# Nanobody design against the toxin ParE1

Target, toxin ParE1 from Devosia: MRFSLNYKAVMPMRAIDLKPLAREDWRGIWDHGIENWSATTAKSYYNRIANRLEDLAVGKLIGLPAYNYPGVLKSLIGSHAIYFRIEPKTLTVLRILHQGMDVGKNL

Starting nanobody, numbered sequentially along the chain: EVQLVESGGGLVQAGGSLRLFCAASGFLVMLNPVAWLRQAPGKRREWVALIDTAGNTQYADSVKDRFTISRDNAKNTVSLQMNSLKPEDTAIYFCARKALTEYDLWGQGTQVTVSS

Predicted complex (target, then binder):
């Protein structure tokens, strides 16, 4: 596909895929935030995670190797750890786990 | 799996309106830029509109002020409202996800036909 877009403000960014468990994690974070915090606080926290994913997808931030999981990277944001893989055009989110969770039982 | 599915195409008289929809699975439209492109018979595929992750929109000059791209994060859809349609808007319309500088995921396309 020839690049035909004249949109200068869009930074080149890997596509962000969510595996089924990561989609459930994301929904759980949203639901928990809405139920247990102010709407403003819940939205702010949700956006912090989204912004972190974008920074990882453009390559502004680099994840750390996830212990004992070859090819899996980790990025800490707020009370959560994002576990993901990087490919040339895609960032695939595997899990978004609360930092107190046992990685071996959840990853 | 990851996919895009367009709907809403059809036959319409010049001056009329149509609304196209693009439903995403396997990724969130709030986290990925999504564009509409179109291909008329015998022509190259051309970009029509884009909505980025921040919600900023851009349009091709040929559709500016007639078409509106929008996003519904709750339904995980992107739509294209097309007003004041002209016969030259006749094309297959595709939604596509932008990955880096290219489009890595395409819908099947939906036909829009504008009669004189």
């Amino acid at each position: 596909m020839r690049f035909s877009l004249n949109y200068k403000a869009v930074m080149p960014m890997r596509a962000i895929d969510l595996k089924p468990l990561a989609r459930e994690d994301w929904r759980g974070i949203w639901d928990h935030g809405i139920e247990n915090w102010s709407a403003t606080t819940a939205k702010s926290y949700y956006n912090r995670i989204a912004n972190r994913l974008e920074d990882l997808a453009v390559g502004k931030l680099i994840g750390l190797p996830a212990y004992n999981y070859p090819g899996v990277l980790k990025s800490l944001i707020g009370s959560h750890a994002i576990y993901f893989r990087i490919e040339p055009k895609t960032l695939t989110v595997l899990r978004i786990l609360h930092q107190g969770m046992d990685v071996g039982k959840n990853l | 799996e990851v996919q895009l599915v367009e709907s809403g195409g059809g036959l319409v008289q010049a001056g009329g309106s149509l609304r196209l929809f693009c439903a995403a699975s396997g990724f969130l439209v709030m986290l990925n830029p999504v564009a509409w492109l179109r291909q008329a018979p015998g022509k190259r595929r051309e970009w029509v509109a884009l909505i980025d992750t921040a919600g900023n929109t851009q349009y091709a000059d040929s559709v500016k002020d007639r078409f509106t791209i929008s996003r519904d994060n709750a339904k995980n859809t992107v739509s294209l409202q097309m007003n004041s349609l002209k016969p030259e808007d006749t094309a297959i319309y595709f939604c596509a996800r932008k990955a880096l500088t290219e489009y890595d995921l395409w819908g099947q396309g939906t036909q829009v036909t504008v009669s004189s």

All structures and outcomes here were predicted by computer, and binding was never measured.

## Mutant 1

The nanobody received phenylalanine in place of both Leu28 and Met30, serine in place of Ala54 and alanine in place of Leu100. Leu28 had rested against target Leu18 and Trp26, and Met30 against target Tyr46; Ala54 had no steady partner. Leu100 had nestled among target Pro12, Met13, Arg14 and Lys89, sharing a backbone hydrogen bond with Met13.

Predicted binding was far weaker, and the starting design remained the baseline. No reliable complex emerged, perhaps because alanine left Leu100's site underfilled.

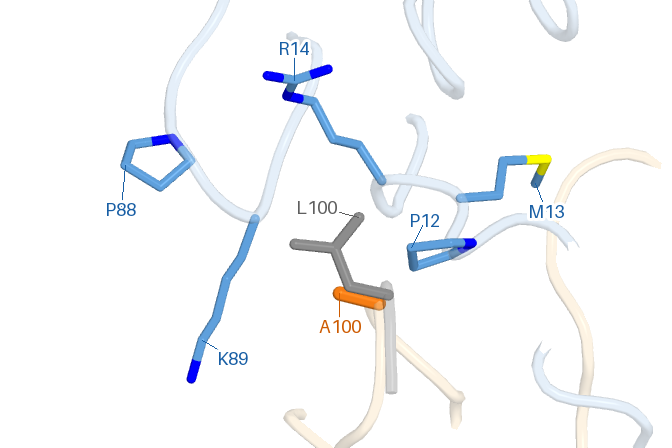
Leu100 (old, gray) and alanine (new, orange), with target residues including Met13 and Lys89 in blue. Only one of the repeated predictions is pictured each time, with dashes for its possible hydrogen bonds; the text counts only contacts that most of the models share.

## Mutant 2

Glutamine went in place of Gly26, whose backbone hydrogen-bonded to that of target Leu18, and glutamate in place of the closely packed Leu100.

Predicted affinity fell sharply. The binding mode was unresolved, but burying glutamate's charge may have been costly.

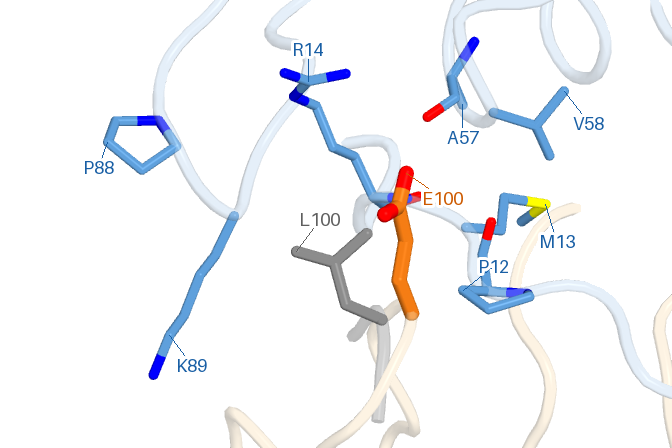
Glutamate in place of Leu100, overlaid on the baseline pose near target Arg14 and Lys89.

## Mutant 3

This mutant had lysine in place of Asp52, threonine in place of Ala99, phenylalanine in place of Leu100 and leucine in place of Tyr103. Ala99, beside Leu100, had contacted target Ala15. Asp52 had grazed target Val10, and Tyr103 target Met1 and Leu5.

The modelled interaction got much weaker. No dependable structure resulted, though crowding in the CDR3 loop was a possible cause.

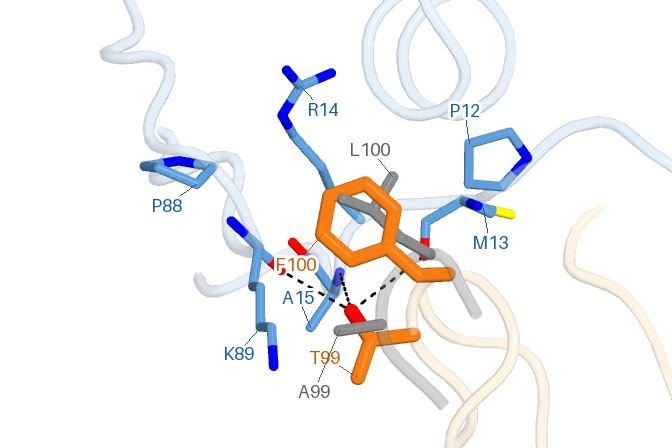
Phenylalanine in place of Leu100 and threonine in place of Ala99, near target Met13 and Ala15.

## Mutant 4

Arginine in place of Thr53 came with glycine in place of Arg97. Thr53 had hydrogen-bonded to target Glu54, while Arg97 had lain against target Ala15 and formed a salt bridge with target Asp17.

Predicted affinity fell steeply, and the nanobody's placement became uncertain. Glycine's inability to form that salt bridge probably contributed.

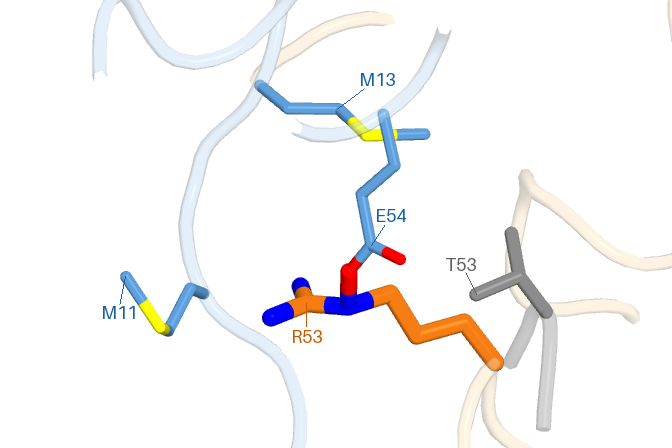
Arginine in place of Thr53, near target Met13 and Glu54.

## Mutant 5

Alanine went in place of Phe27, which had brushed target Ile16 and Asp17, and tyrosine in place of Asp52, near target Val10.

Predicted binding was weaker. The nanobody shifted, with Tyr52 meeting target Ala9 and Asn32 hydrogen-bonding to the backbone of target Arg14. Met30, Asn32 and Arg97 lost their packing against target Tyr46, Ile16 and Ala15, respectively, which apparently outweighed the gains.

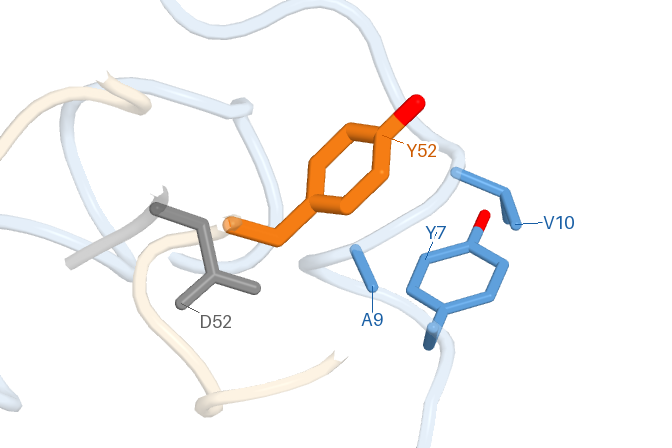
Tyrosine in place of Asp52, near target Tyr7, Ala9 and Val10.

## Mutant 6

The changes were tyrosine in place of Lys98, which had leaned on target Phe3 and Leu5, and leucine in place of Asp104, which had skimmed target Ala15 and Thr90.

The modelled interaction got far weaker, leaving no trustworthy contacts to explain why.

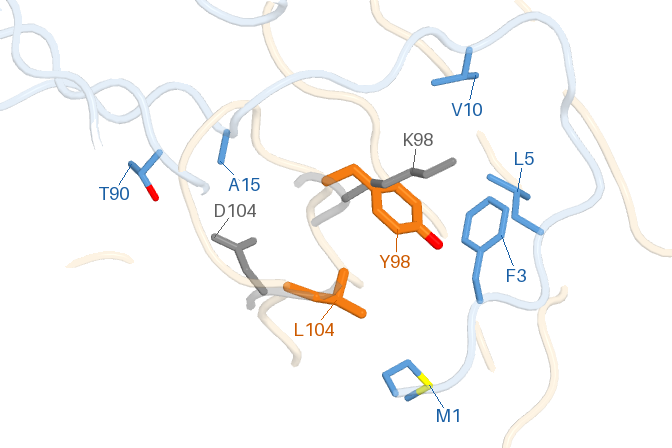
Tyrosine in place of Lys98 and leucine in place of Asp104, overlaid on the baseline pose near target Phe3, Leu5 and Ala15.

## Mutant 7

This mutant combined isoleucine in place of Met30, tryptophan in place of Asn32, phenylalanine in place of the noncontacting Asn56 and tyrosine in place of Arg97. Asn32 had hydrogen-bonded to the backbone of target Ile16, while Met30 and Arg97 had engaged target Tyr46 and Asp17, respectively.

Predicted binding was much weaker, with no settled arrangement. Losing the polar anchors at Asn32 and Arg97 was a plausible cause.

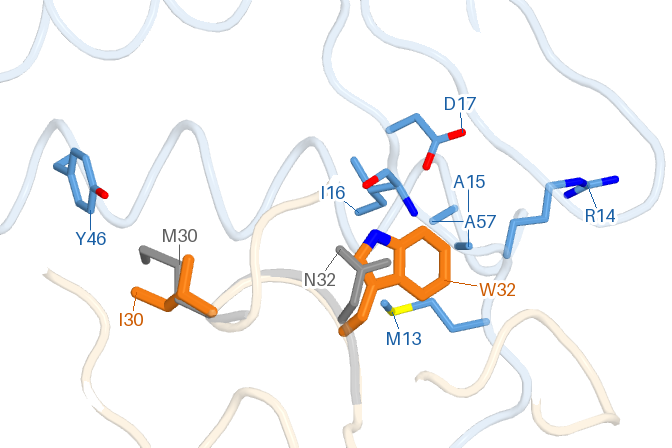
Tryptophan in place of Asn32 and isoleucine in place of Met30, overlaid on the baseline pose near target Ile16 and Tyr46.

## Mutant 8

Valine went in place of Leu28, phenylalanine in place of Leu31, leucine in place of Ala99 and tryptophan in place of the peripheral Tyr103. Leu28 had touched target Leu18 and Trp26, Leu31 target Ile16 and Ala50, and Ala99 target Ala15.

A large fall in predicted affinity followed. The complex was poorly defined; the bulkier side chains may not have fitted.

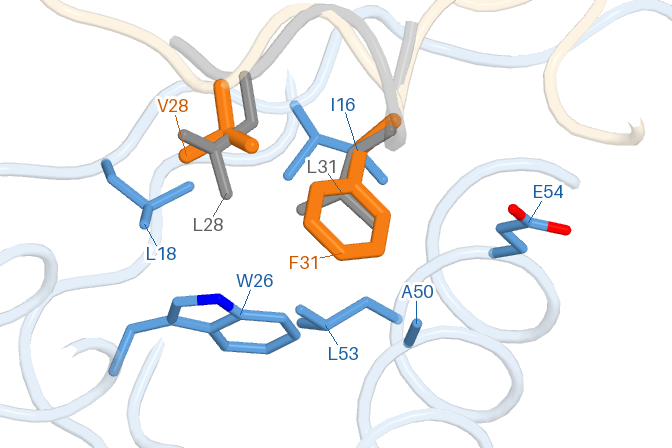
Phenylalanine in place of Leu31 and valine in place of Leu28, overlaid on the baseline pose near target Ile16, Trp26 and Ala50.

## Mutant 9

The nanobody took threonine in place of Gly26, isoleucine in place of Leu50, tyrosine in place of the noncontacting Asn56 and valine in place of Leu100. Leu50 had contacted target Tyr7, while Gly26 and Leu100 had paired with the target's backbone.

Predicted binding was far weaker, and the pose was unreliable. Side chains that branch close to the backbone may have disturbed that pairing.

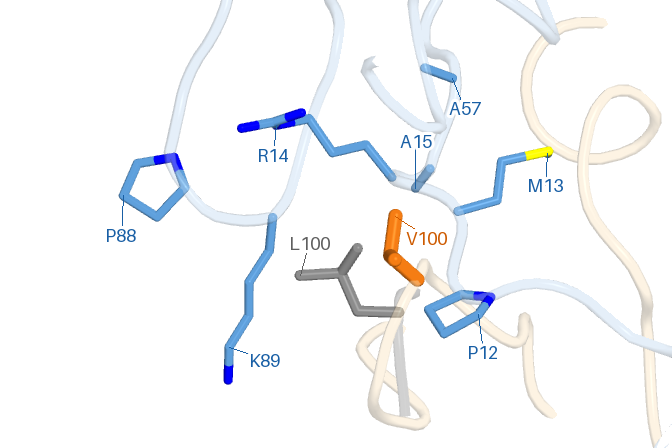
Valine in place of Leu100, overlaid on the baseline pose near target Met13 and Arg14.

## Mutant 10

Glutamate in place of Asp52, near target Val10, accompanied serine in place of Thr101, which had rested on target Pro12.

The modelled interaction got weaker. The nanobody moved and neither new residue held a steady contact, suggesting that threonine's methyl group or aspartate's shorter reach had mattered.

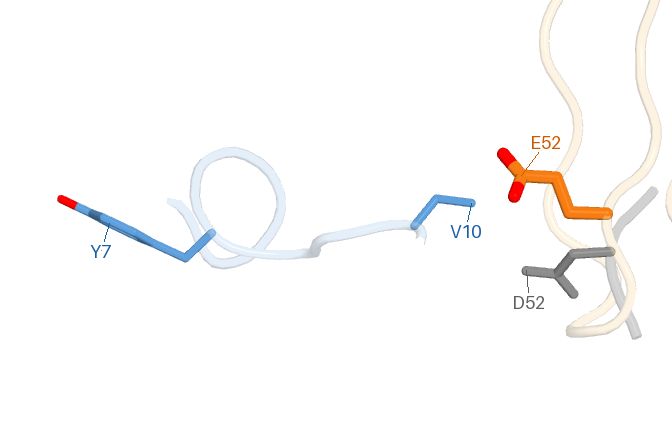
Glutamate in place of Asp52, with target Tyr7 and Val10.

## Mutant 11

Tyrosine went in place of Leu28, isoleucine in place of Leu31, glycine in place of Asp52 and asparagine in place of Thr53. The leucines had covered target Ile16, Leu18, Trp26 and Ala50. Asp52 had grazed target Val10, and Thr53 had hydrogen-bonded to target Glu54.

Predicted affinity fell a long way. Without a credible complex, the cause remained unclear.

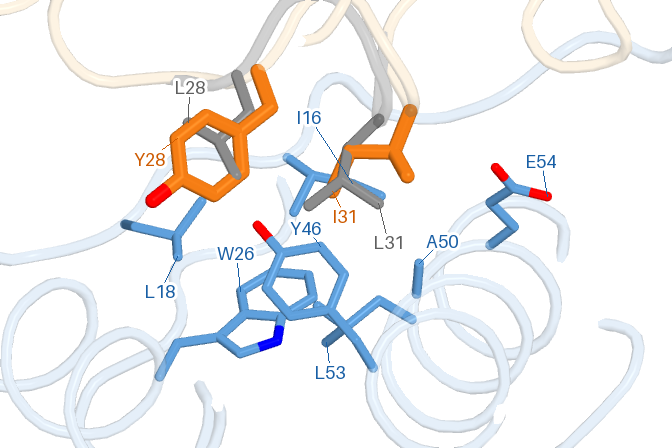
Isoleucine in place of Leu31 and tyrosine in place of Leu28, near target Ile16, Leu18 and Trp26.

## Mutant 12

Phenylalanine went in place of both Leu28, which had contacted target Leu18 and Trp26, and Tyr103, which had brushed target Met1 and Leu5.

Predicted binding was stronger, and this mutant replaced the starting design as the baseline. Phe28 kept leucine's partners and reached target Arg23, Leu50 gained target Val10, and Phe103 had no steady contact. The broader ring at position 28 probably covered the hydrophobic patch better, although neither change was tested alone.

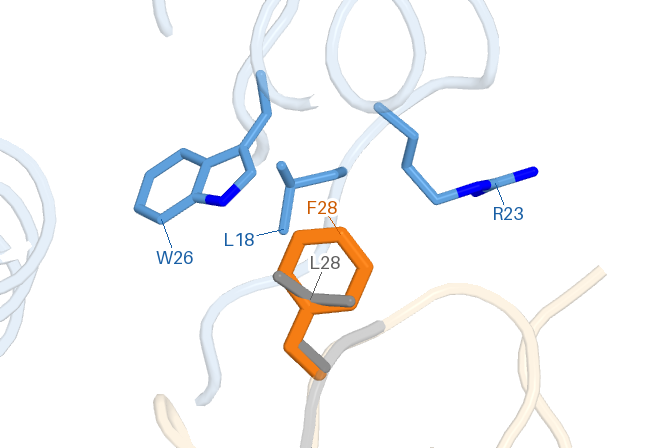
Phenylalanine in place of Leu28, near target Leu18, Arg23 and Trp26.

## Mutant 13

Phenylalanine in place of Met30, against target Tyr46, came with glycine in place of Leu100, against target Met13, Arg14 and Lys89.

The modelled interaction got much weaker than the new baseline's. No clear pose formed; glycine may have emptied leucine's site and loosened CDR3.

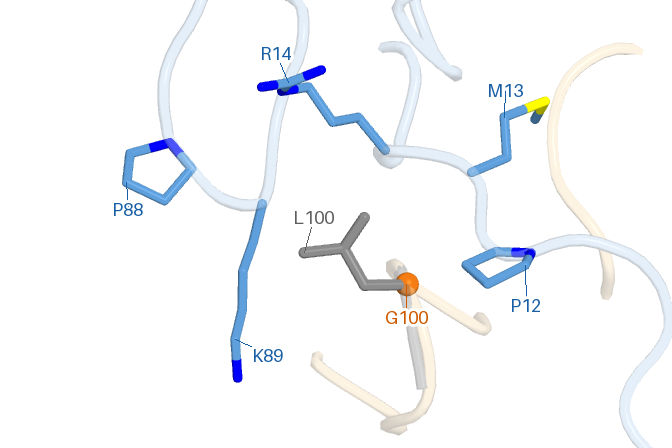
Glycine in place of Leu100, near target Met13, Arg14 and Lys89.

## Mutant 14

This mutant had arginine in place of Gly26, isoleucine in place of Phe27, methionine in place of Leu31 and phenylalanine in place of Leu50. The first three had lined the target strand from Ile16 to Leu18, and Leu50 had touched target Tyr7 and Val10.

Predicted affinity fell markedly. The structure was too uncertain to implicate any one change.

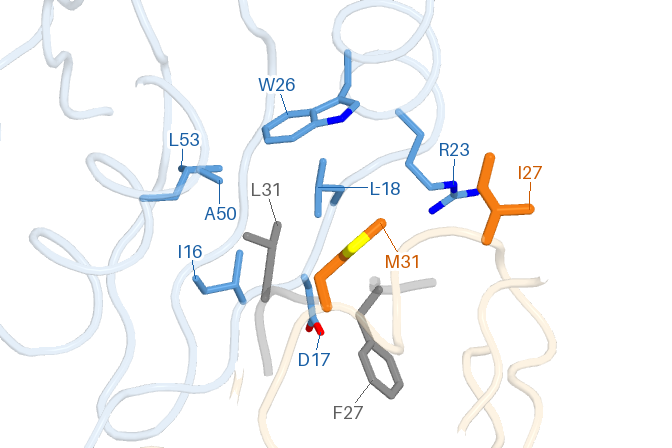
Methionine in place of Leu31 and isoleucine in place of Phe27, overlaid on the baseline pose near target Ile16 and Asp17.

## Mutant 15

Methionine went in place of Leu31, threonine in place of Asn32, glycine in place of Leu100 and isoleucine in place of Thr101. Leu31 and Asn32 had met target Ile16, Leu100 target Met13, and Thr101 target Pro12.

Predicted binding was far weaker, with no convincing complex. The CDR1 and CDR3 loops may both have lost their grip.

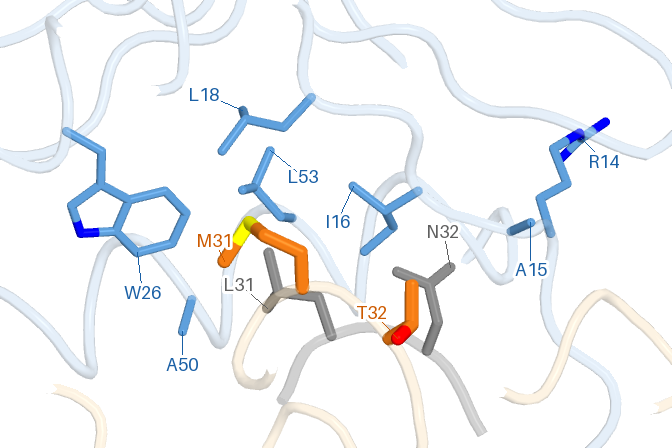
Methionine in place of Leu31 and threonine in place of Asn32, near target Ile16 and Ala50.

## Mutant 16

The changes were phenylalanine in place of Met30, leucine in place of Val34, lysine in place of Asn56 and arginine in place of Lys98. In this baseline, Met30 had contacted target Tyr46 and Lys98 had grazed target Tyr7 and Met13; the others lacked steady partners.

Predicted affinity rose, and all four changes entered the baseline. Phe30 spanned target Trp26 and Tyr46. Arg98 lay against and hydrogen-bonded to target Tyr7, which Leu50 released, while Leu34 and Lys56 made no steady contact. Aromatic packing and the new hydrogen bond probably helped, suggesting that mutant 13 had suffered mainly from Gly100.

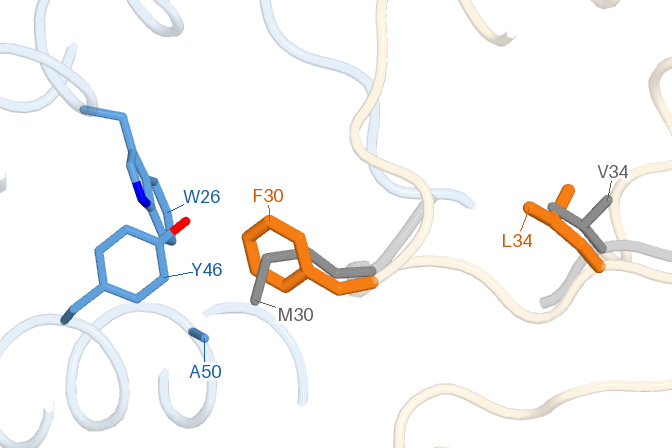
Phenylalanine in place of Met30 and leucine in place of Val34, with target Trp26, Tyr46 and Ala50.

## Mutant 17

Glutamate went in place of Gly26 and tryptophan in place of Leu100. The old residues had shared backbone hydrogen bonds with target Leu18 and Met13, respectively.

The modelled interaction got weaker, so the baseline stood. Both bonds survived, and Trp100 kept leucine's partners while adding target Pro12, Val58 and a hydrogen bond to the backbone of target Pro88. These contacts did not explain the decline.

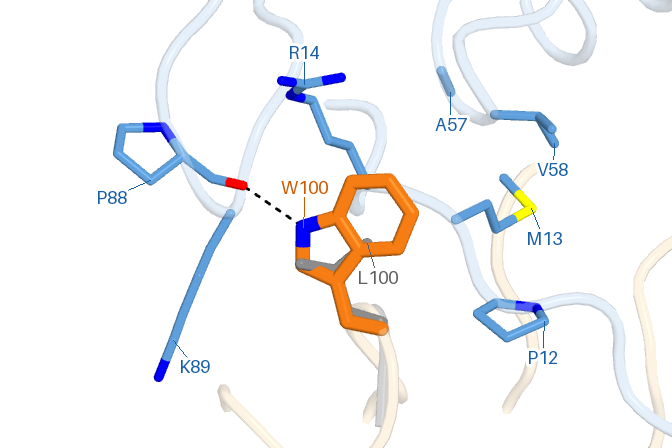
Tryptophan in place of Leu100, near target Met13, Val58 and Pro88.

## What the predictions favored

Mutant 16 was the best design, with far stronger predicted binding than the start and a moderately confident interface. It carried Phe28, Phe30, Leu34, Lys56, Arg98 and Phe103.

Final sequence: EVQLVESGGGLVQAGGSLRLFCAASGFFVFLNPLAWLRQAPGKRREWVALIDTAGKTQYADSVKDRFTISRDNAKNTVSLQMNSLKPEDTAIYFCARRALTEFDLWGQGTQVTVSS

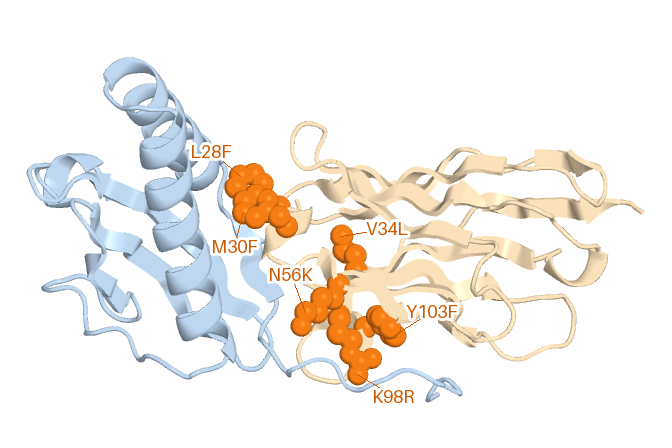
The final complex, with the target pale blue, the nanobody pale orange and side chains that differ from the start as orange spheres.

In CDR1, the predictions favored phenylalanine at positions 28 and 30 and leucine at 31, covering the hydrophobic patch of target Ile16, Leu18, Trp26, Tyr46 and Ala50. Gly26 and Asn32 supplied hydrogen bonds to the target's backbone. In CDR3, they favored leucine at 100 against target Met13, arginine at 98 against target Tyr7, and complementary charges, with Arg97 facing target Asp17 and Glu102 facing target Lys89. Framework Arg45, Trp47 and Trp106 supported the target's N-terminal segment.

Predicted binding was weaker in every mutant that replaced Gly26, Leu31, Asn32, Asp52, Arg97 or Leu100, or enlarged Ala99. Changes always came in groups, so no single effect was isolated. Overall, the predictions favored leaving those positions alone while extending aromatic packing around target Trp26.